Biochemist: How does this 65-residue minibinder sit on its target, a lipocalin family protein from Winogradskyella?

Target sequence: MKSLFKNYKLVLVALLIVPLAACSSDDDSINEPTVTELIIQKWYYYKMEDPNATPPAEVILSDCKQNNSLHIFDDGTIEVKSFNLYNDECQLMNVNNLTYEIDENNQYMTVVDDNDYTQQLEIISVTSNSLVLAGEDTILHFKR

Starting design: VAKFRMRFTIKKKNGTYFSILGVFKVVYDEEDGEYYAYTPYGEVYLLEQDEDDDDTYYFDYEVDA

Predicted starting complex, target first:
Amino acid sequence: MKSLFKNYKLVLVALLIVPLAACSSDDDSINEPTVTELIIQKWYYYKMEDPNATPPAEVILSDCKQNNSLHIFDDGTIEVKSFNLYNDECQLMNVNNLTYEIDENNQYMTVVDDNDYTQQLEIISVTSNSLVLAGEDTILHFKR
Amino acid sequence: VAKFRMRFTIKKKNGTYFSILGVFKVVYDEEDGEYYAYTPYGEVYLLEQDEDDDDTYYFDYEVDA
């Protein structure tokens, strides 16, 4: 009965060490895709916002312009297609091929054309079926 | 109709610029000394230079719902 009282200090030290290991259980889902994996898709234009306008501006694109696409490929290329009404028919008006890079922190996408002009976009969010990109003044929502 | 401000950092007198709205062509007109943006649909806008950044130009783009 008399040896139990000497060991309680050792038990307290062991208990303090154990909770540190338990608090760091970062369940990194191996099944959760990265930004780079998610963004490699064909994205259809959907909605534009300017939250800084007075009043704030928001528009859902026309049915025809929702055929507009931003196709991001895993080879570092992008294809941009633009549609508009011509003779009351939704027709492909423009196709452009560009290159892109994503920064080390997966926060920014830089798009470069054949003339070395660049545009930096912030990757606000990406899921399996939605992409939100921001330029300096305009936020654009895409759907798969 | 809603208006969205489009900004471009112009490094060359003529170029193709990606914007999140599509691919725009920016052209310098030697006769009037102004920059113009062409939309992917062939629409033309006069660009205004930013007061604080000489390389930054903008216009207000009209988007139909």

Structural biologist: The structures and binding effects are all computed, not measured, and may be mistaken. In the model, binder F4 and V63 rest against target M48 and V59. Binder F18 sits among target L70, V80, L98, V111 and L121, a hydrophobic patch on the strands, while binder Y41 reaches from a loop toward target N84 and M93. This design is our first template, meaning the best so far, against which a variant is judged.

Biochemist: Tell me plainly whether K12F/F18Y helps or harms predicted binding.

Structural biologist: It harms it greatly, and the variant cannot be placed reliably. In the template, binder K12 hydrogen-bonds to the backbone of target N115, which a phenylalanine side chain cannot do. Tyrosine at 18 would bring a hydroxyl into the hydrophobic patch. Either substitution could be responsible.

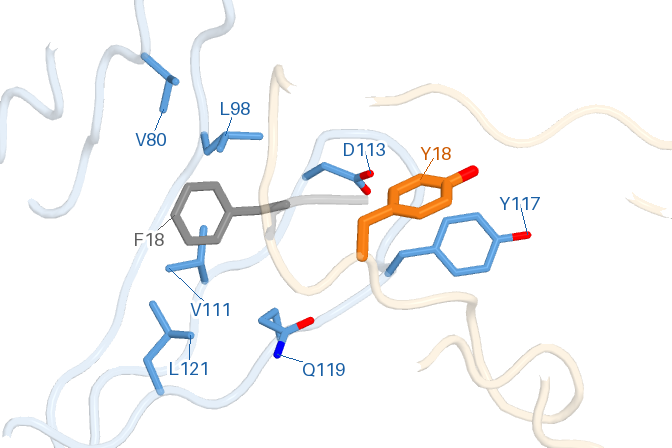
F18Y laid onto the template's pose, with the old side chain gray, the new one orange and target residues, including V80, L98 and V111, blue. Each close-up shows one of several predicted models, with close polar atoms joined by dashes; the description keeps to bonds found in a majority of the models.

Biochemist: Is it correct to say that V23N outperforms the template?

Structural biologist: No, it is predicted to underperform badly. Binder V23, on the third strand, lies against target V80 and N96. With asparagine there is no dependable pose, perhaps because a small amide replaces valine's packing poorly.

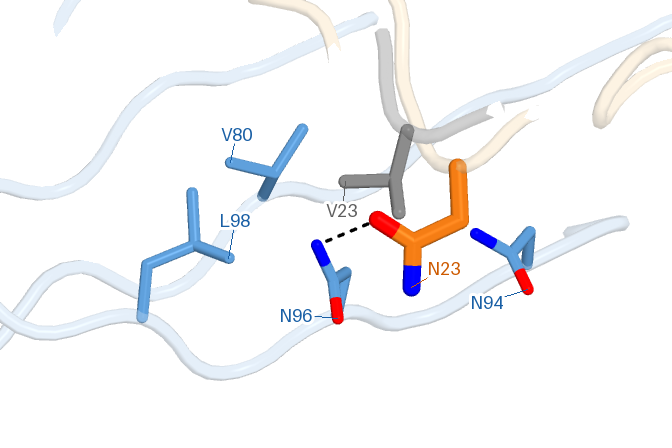
V23N with target V80, N94, N96 and L98.

Biochemist: Which direction does binding move with L21W?

Structural biologist: Downward, in the prediction. Binder L21 touches target M48 from a loop. Tryptophan is also hydrophobic but may be too bulky, though the variant's placement is too uncertain to show a clash.

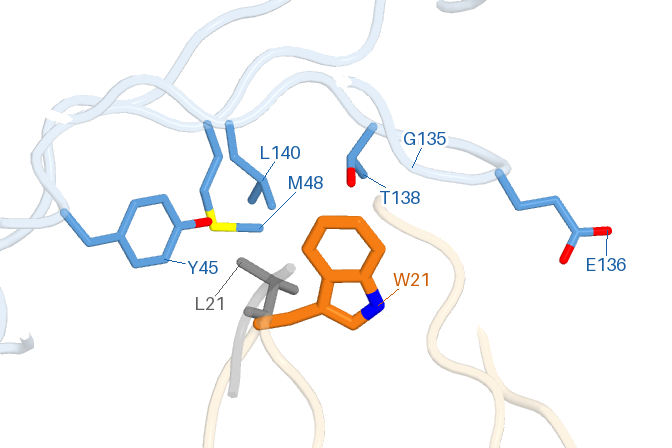
L21W with target Y45, M48, T138 and L140.

Biochemist: Does F4M/Y41L impair binding?

Structural biologist: Yes, predicted binding is severely impaired, and no clear pose emerges. Binder F4 covers target M48, E49, D50, A57 and V59, while binder Y41 adds a hydrogen bond to target N68 to its packing. Two aromatic rings and a hydroxyl go at once, so I cannot divide the blame.

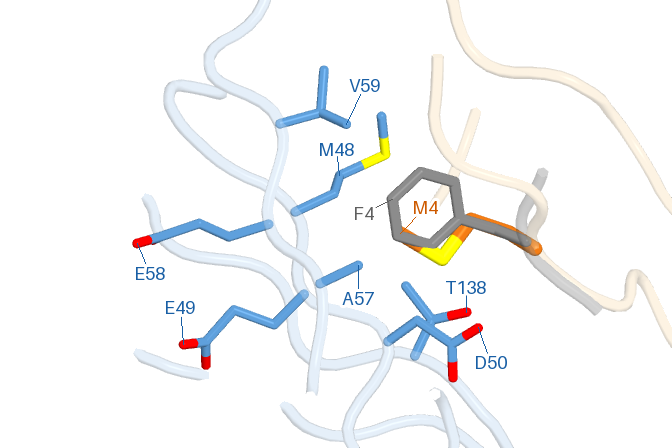
F4M with target M48, E49, D50, A57 and V59.

Biochemist: If the template acquires F4K, which way would binding move?

Structural biologist: Far downward, the prediction says, with no trustworthy placement. Lysine might seem suited to target E49 and D50, but the ring's broad contact with target M48 and V59 probably matters more than complementary charge.

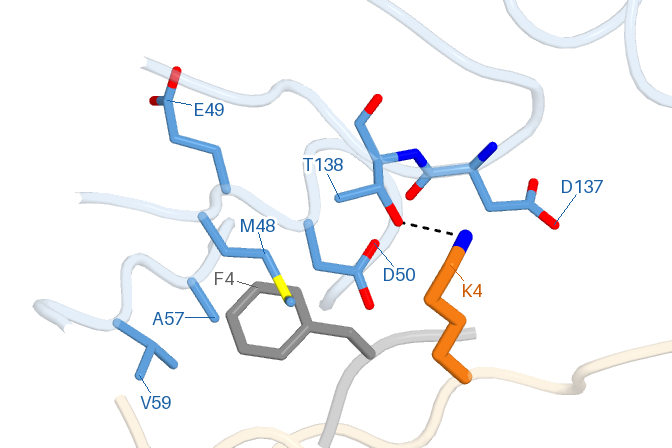
F4K with target M48, E49, D50 and V59.

Biochemist: Does L21D help or harm?

Structural biologist: It harms predicted binding. The binder leucine beside target M48 becomes a short, charged residue that is costly to shield from water. That is a plausible cause, but the variant has no reliable pose to confirm it.

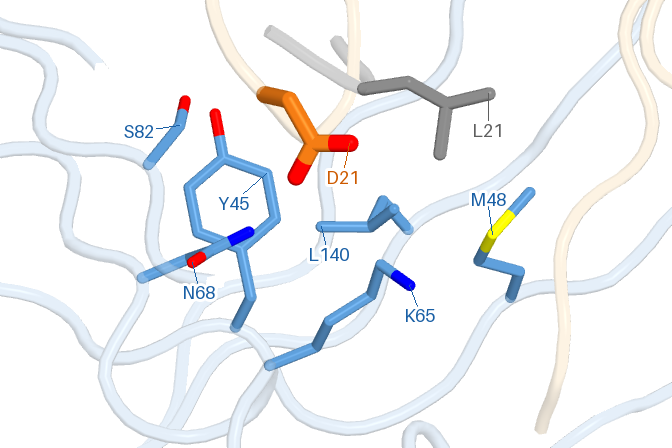
L21D laid onto the template's pose, with target Y45, M48 and L140.

Biochemist: Would I be correct that F4K/Y41V beats the template?

Structural biologist: No, it is predicted to fall far short, and its position is unresolved. Valine cannot make binder Y41's hydrogen bond to target N68, but F4K is already very damaging alone, so this says little about position 41.

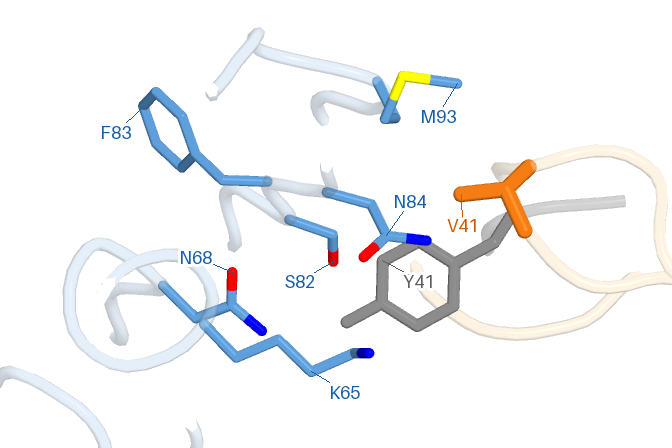
Y41V laid onto the template's pose, with target K65, N68, S82, F83, N84 and M93.

Biochemist: Where does binding go with F18P/V23P?

Structural biologist: Downward, as modelled, without a convincing pose. Both original binder residues lie in strands and touch target V80. Proline lacks the backbone NH used in strand pairing, so the binder's sheet may suffer along with its contacts.

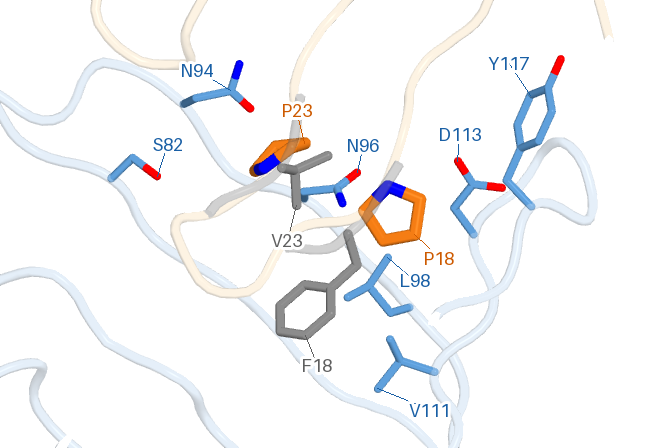
F18P/V23P with target N94, N96, L98, V111 and D113.

Biochemist: Is binding impaired by F4V?

Structural biologist: Yes, it is predicted to weaken. Valine only grazes target D50 and V59. The binder shifts, and its K11, K12 and T16 lose contacts with target Y117, N115 and D113, respectively. Position 4 apparently needs size as well as hydrophobicity.

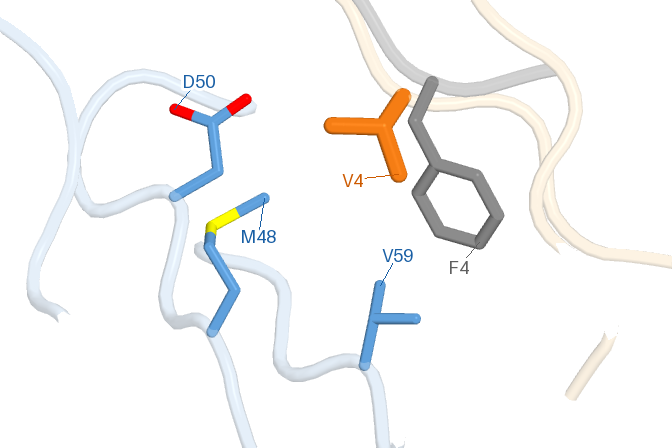
F4V with target M48, D50 and V59, the old binder laid onto the new pose.

Biochemist: Suppose the template acquires V63K. Which way would binding go?

Structural biologist: Steeply downward, by the prediction. Binder V63 shares target M48 and V59 with binder F4. The variant finds no settled placement, and I suspect that a charge is unwelcome against those nonpolar side chains.

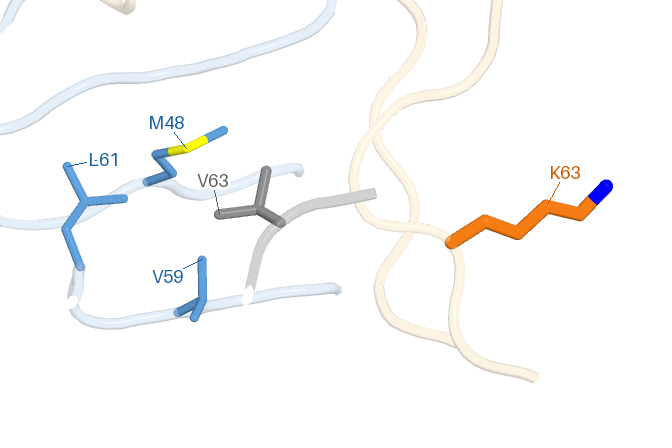
V63K laid onto the template's pose, with target M48, V59 and L61.

Biochemist: Plainly, does K12R help or harm?

Structural biologist: Neither, really; predicted binding is about the same, so the template stays. Arginine rests against target N115 without lysine's hydrogen bonds. Binder T16 and F18 also lose some contacts, while binder I20 gains target L133 and A134, which may compensate.

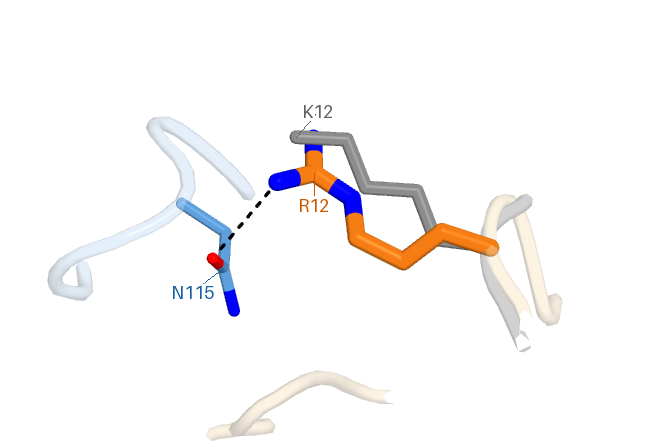
K12R with target N115, the old binder laid onto the new pose.

Biochemist: Is it fair to say that F18S outperforms the template?

Structural biologist: Yes, it is predicted to bind better, and it becomes the template. Serine gives up the ring's hydrophobic contacts but hydrogen-bonds to target N96 and, through its backbone, to target D113. The pose shifts: binder I20 reaches target L70, and the backbones of binder R7 and S19 bond to target Y117 and N96, although binder K11, K12 and T16 lose contacts. A small polar residue may let the strand settle where its backbone can bond.

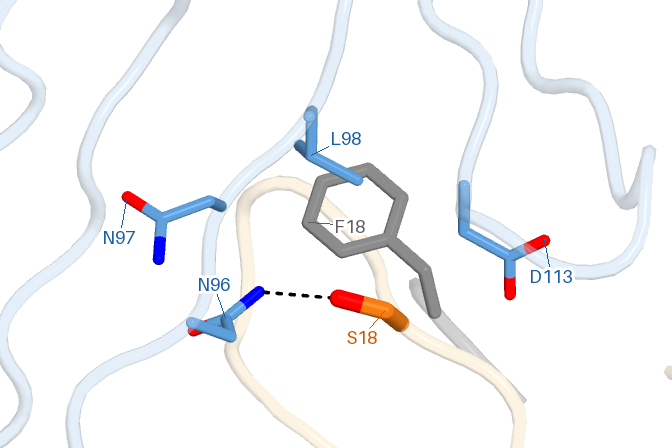
F18S with target N96, N97, L98 and D113, the old binder laid onto the new pose.

Biochemist: In which direction does M6N move binding?

Structural biologist: Upward, in the prediction, so it joins F18S in the template. Neither residue at this first-strand position makes steady contact with the target. Binder K11 and T16 gain hydrogen bonds to target D116 and N115, while binder Y41 loses target K65 and N68. The contacts don't clearly explain the gain.

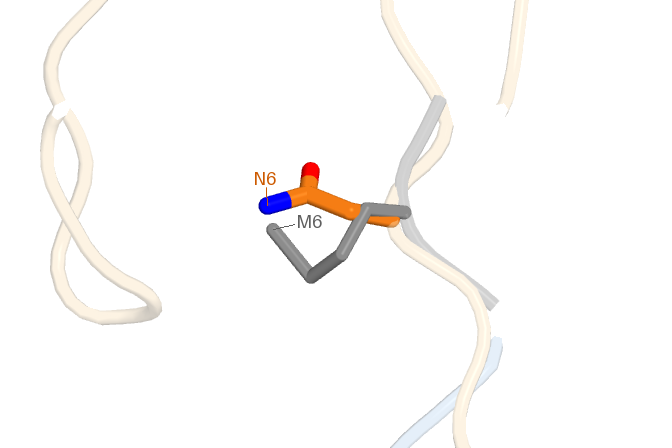
M6N, with no target residue close enough to be drawn.

Biochemist: Does L21R impair binding?

Structural biologist: Yes, the predicted loss is large, and the pose becomes uncertain. In this template, binder L21 lies against target L140, and a long, charged arginine is probably a poor partner for that leucine.

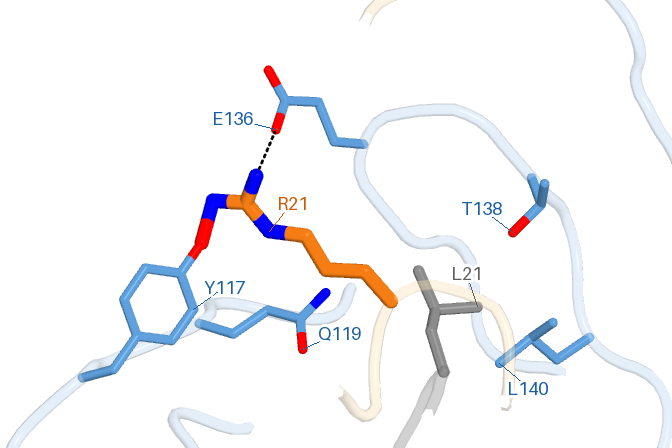
L21R with target Y117, Q119, E136, T138 and L140.

Biochemist: If the template takes on K25R, where would binding move?

Structural biologist: Probably nowhere; the prediction stays about level, and the template is kept. Neither side chain steadily touches the target, and the charge is conserved. Hydrogen bonds from binder R7 and K11 to target Y117 and D116 disappear at no evident cost.

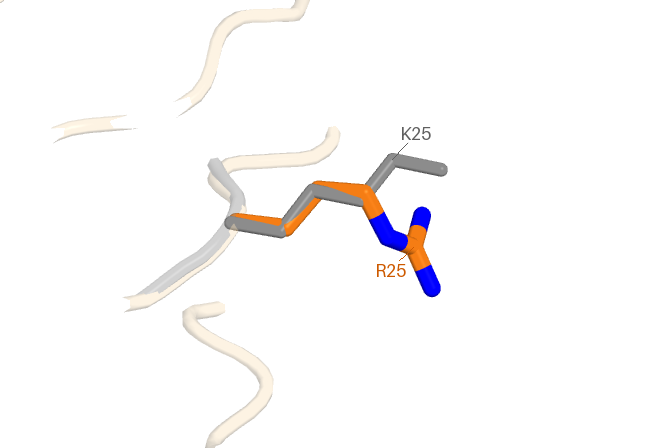
K25R, with no target residue near enough to show.

Biochemist: Tell me whether A2V/V23H helps or harms.

Structural biologist: It helps predicted binding, and both substitutions enter the template. Binder V2 keeps alanine's contact with target V59 and adds target A57. Binder H23 meets target N94 and N96, as valine does in the preceding template, and binder T16 gains a hydrogen bond to target N115. Extra nonpolar surface at 2 could help, as could a polar ring beside those asparagines, but neither is tested alone.

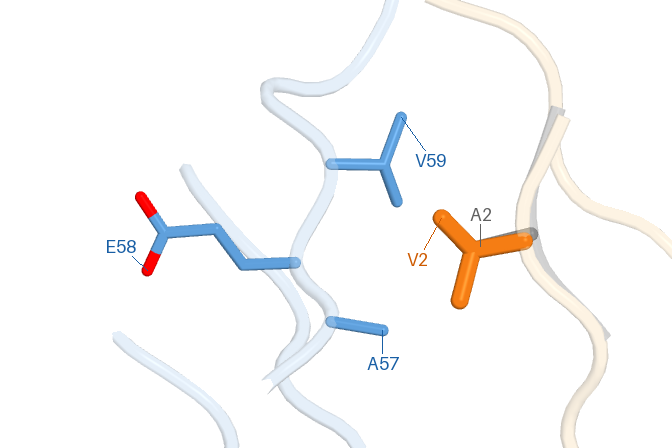
A2V with target A57, E58 and V59.

Biochemist: Is it correct that S18F/I20L outperforms the template?

Structural biologist: No, it is predicted to do far worse. The restored phenylalanine touches target V80, N96 and L98, and the pose shifts. Binder I20 nestles among target L70, V111, L121 and L140, whereas leucine keeps only L121 of these, despite retaining the backbone bonds to target Y45 and Q119. The ring may displace the loop, or leucine's different branching may fit poorly.

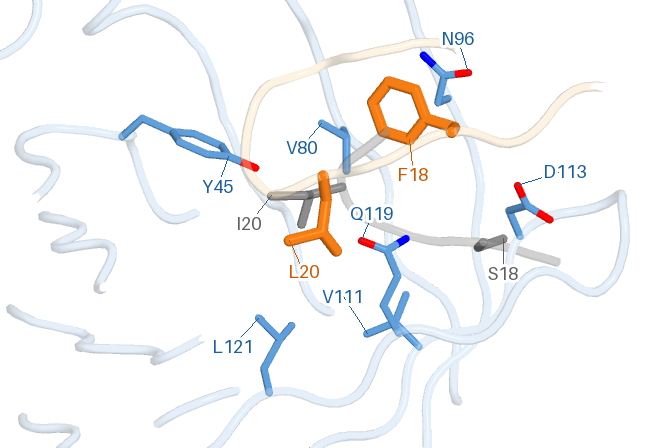
S18F/I20L with target Y45, V80, N96, V111, Q119 and L121.

Biochemist: Which way does binding move with R7M/A65K?

Structural biologist: Sharply downward, as computed. Methionine keeps binder R7's backbone bond to target Y117 but loses the salt bridges to target E136 and D137. The binder's terminal alanine only brushes target V59 through S62; its replacement makes a backbone hydrogen bond to target K65. Binder F4 also loses target E49, D50 and V59. The lost charge pairing is a likely contributor, but either substitution could matter.

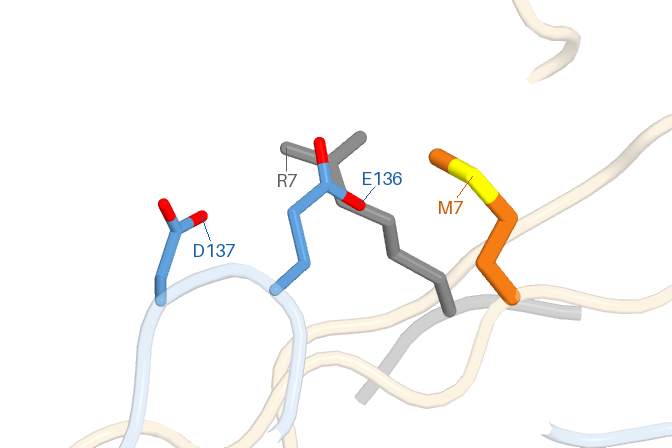
R7M with target E136 and D137.

Biochemist: Which design is best overall?

Structural biologist: The one carrying A2V/M6N/F18S/V23H. It is predicted to bind far better than the starting design, and its interface is modelled with confidence.

Final design: VVKFRNRFTIKKKNGTYSSILGHFKVVYDEEDGEYYAYTPYGEVYLLEQDEDDDDTYYFDYEVDA

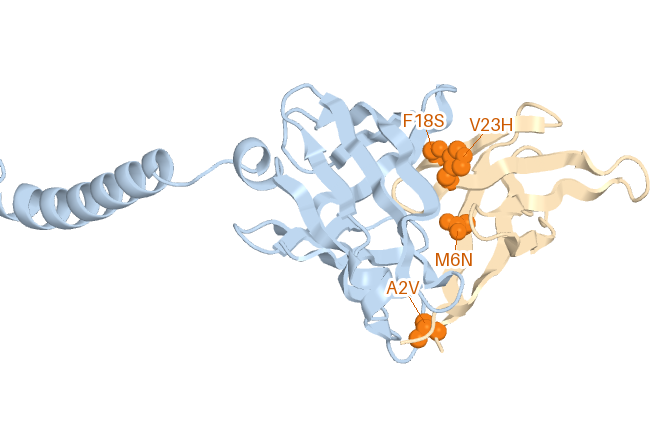
The whole final complex, with the target pale blue, the binder pale orange and the side chains that differ from the start as orange spheres.

Biochemist: So what does this target want from a binder?

Structural biologist: The predictions favor nonpolar cover over target M48, A57 and V59, from a large ring at binder position 4 supported by valines at 63 and perhaps 2. They favor a small polar serine at binder 18, with backbone hydrogen bonds around it, while binder I20 occupies the target's hydrophobic patch and binder L21 lies against target T138 and L140.

The preferred design also pairs binder R7 with target E136 and D137, binder H23 with target N94 and N96, and binder Y41 with target N84 and M93. The evidence for those three, and for binder V2 and I20, comes only from paired substitutions. Asparagine at binder 6 is favored without steady target contact.

In the binder, the predictions argue against lysine at 4 or 63, shrinking 4 to valine, charge or great bulk at 21, asparagine at 23 in the starting design, and prolines together at strand positions 18 and 23.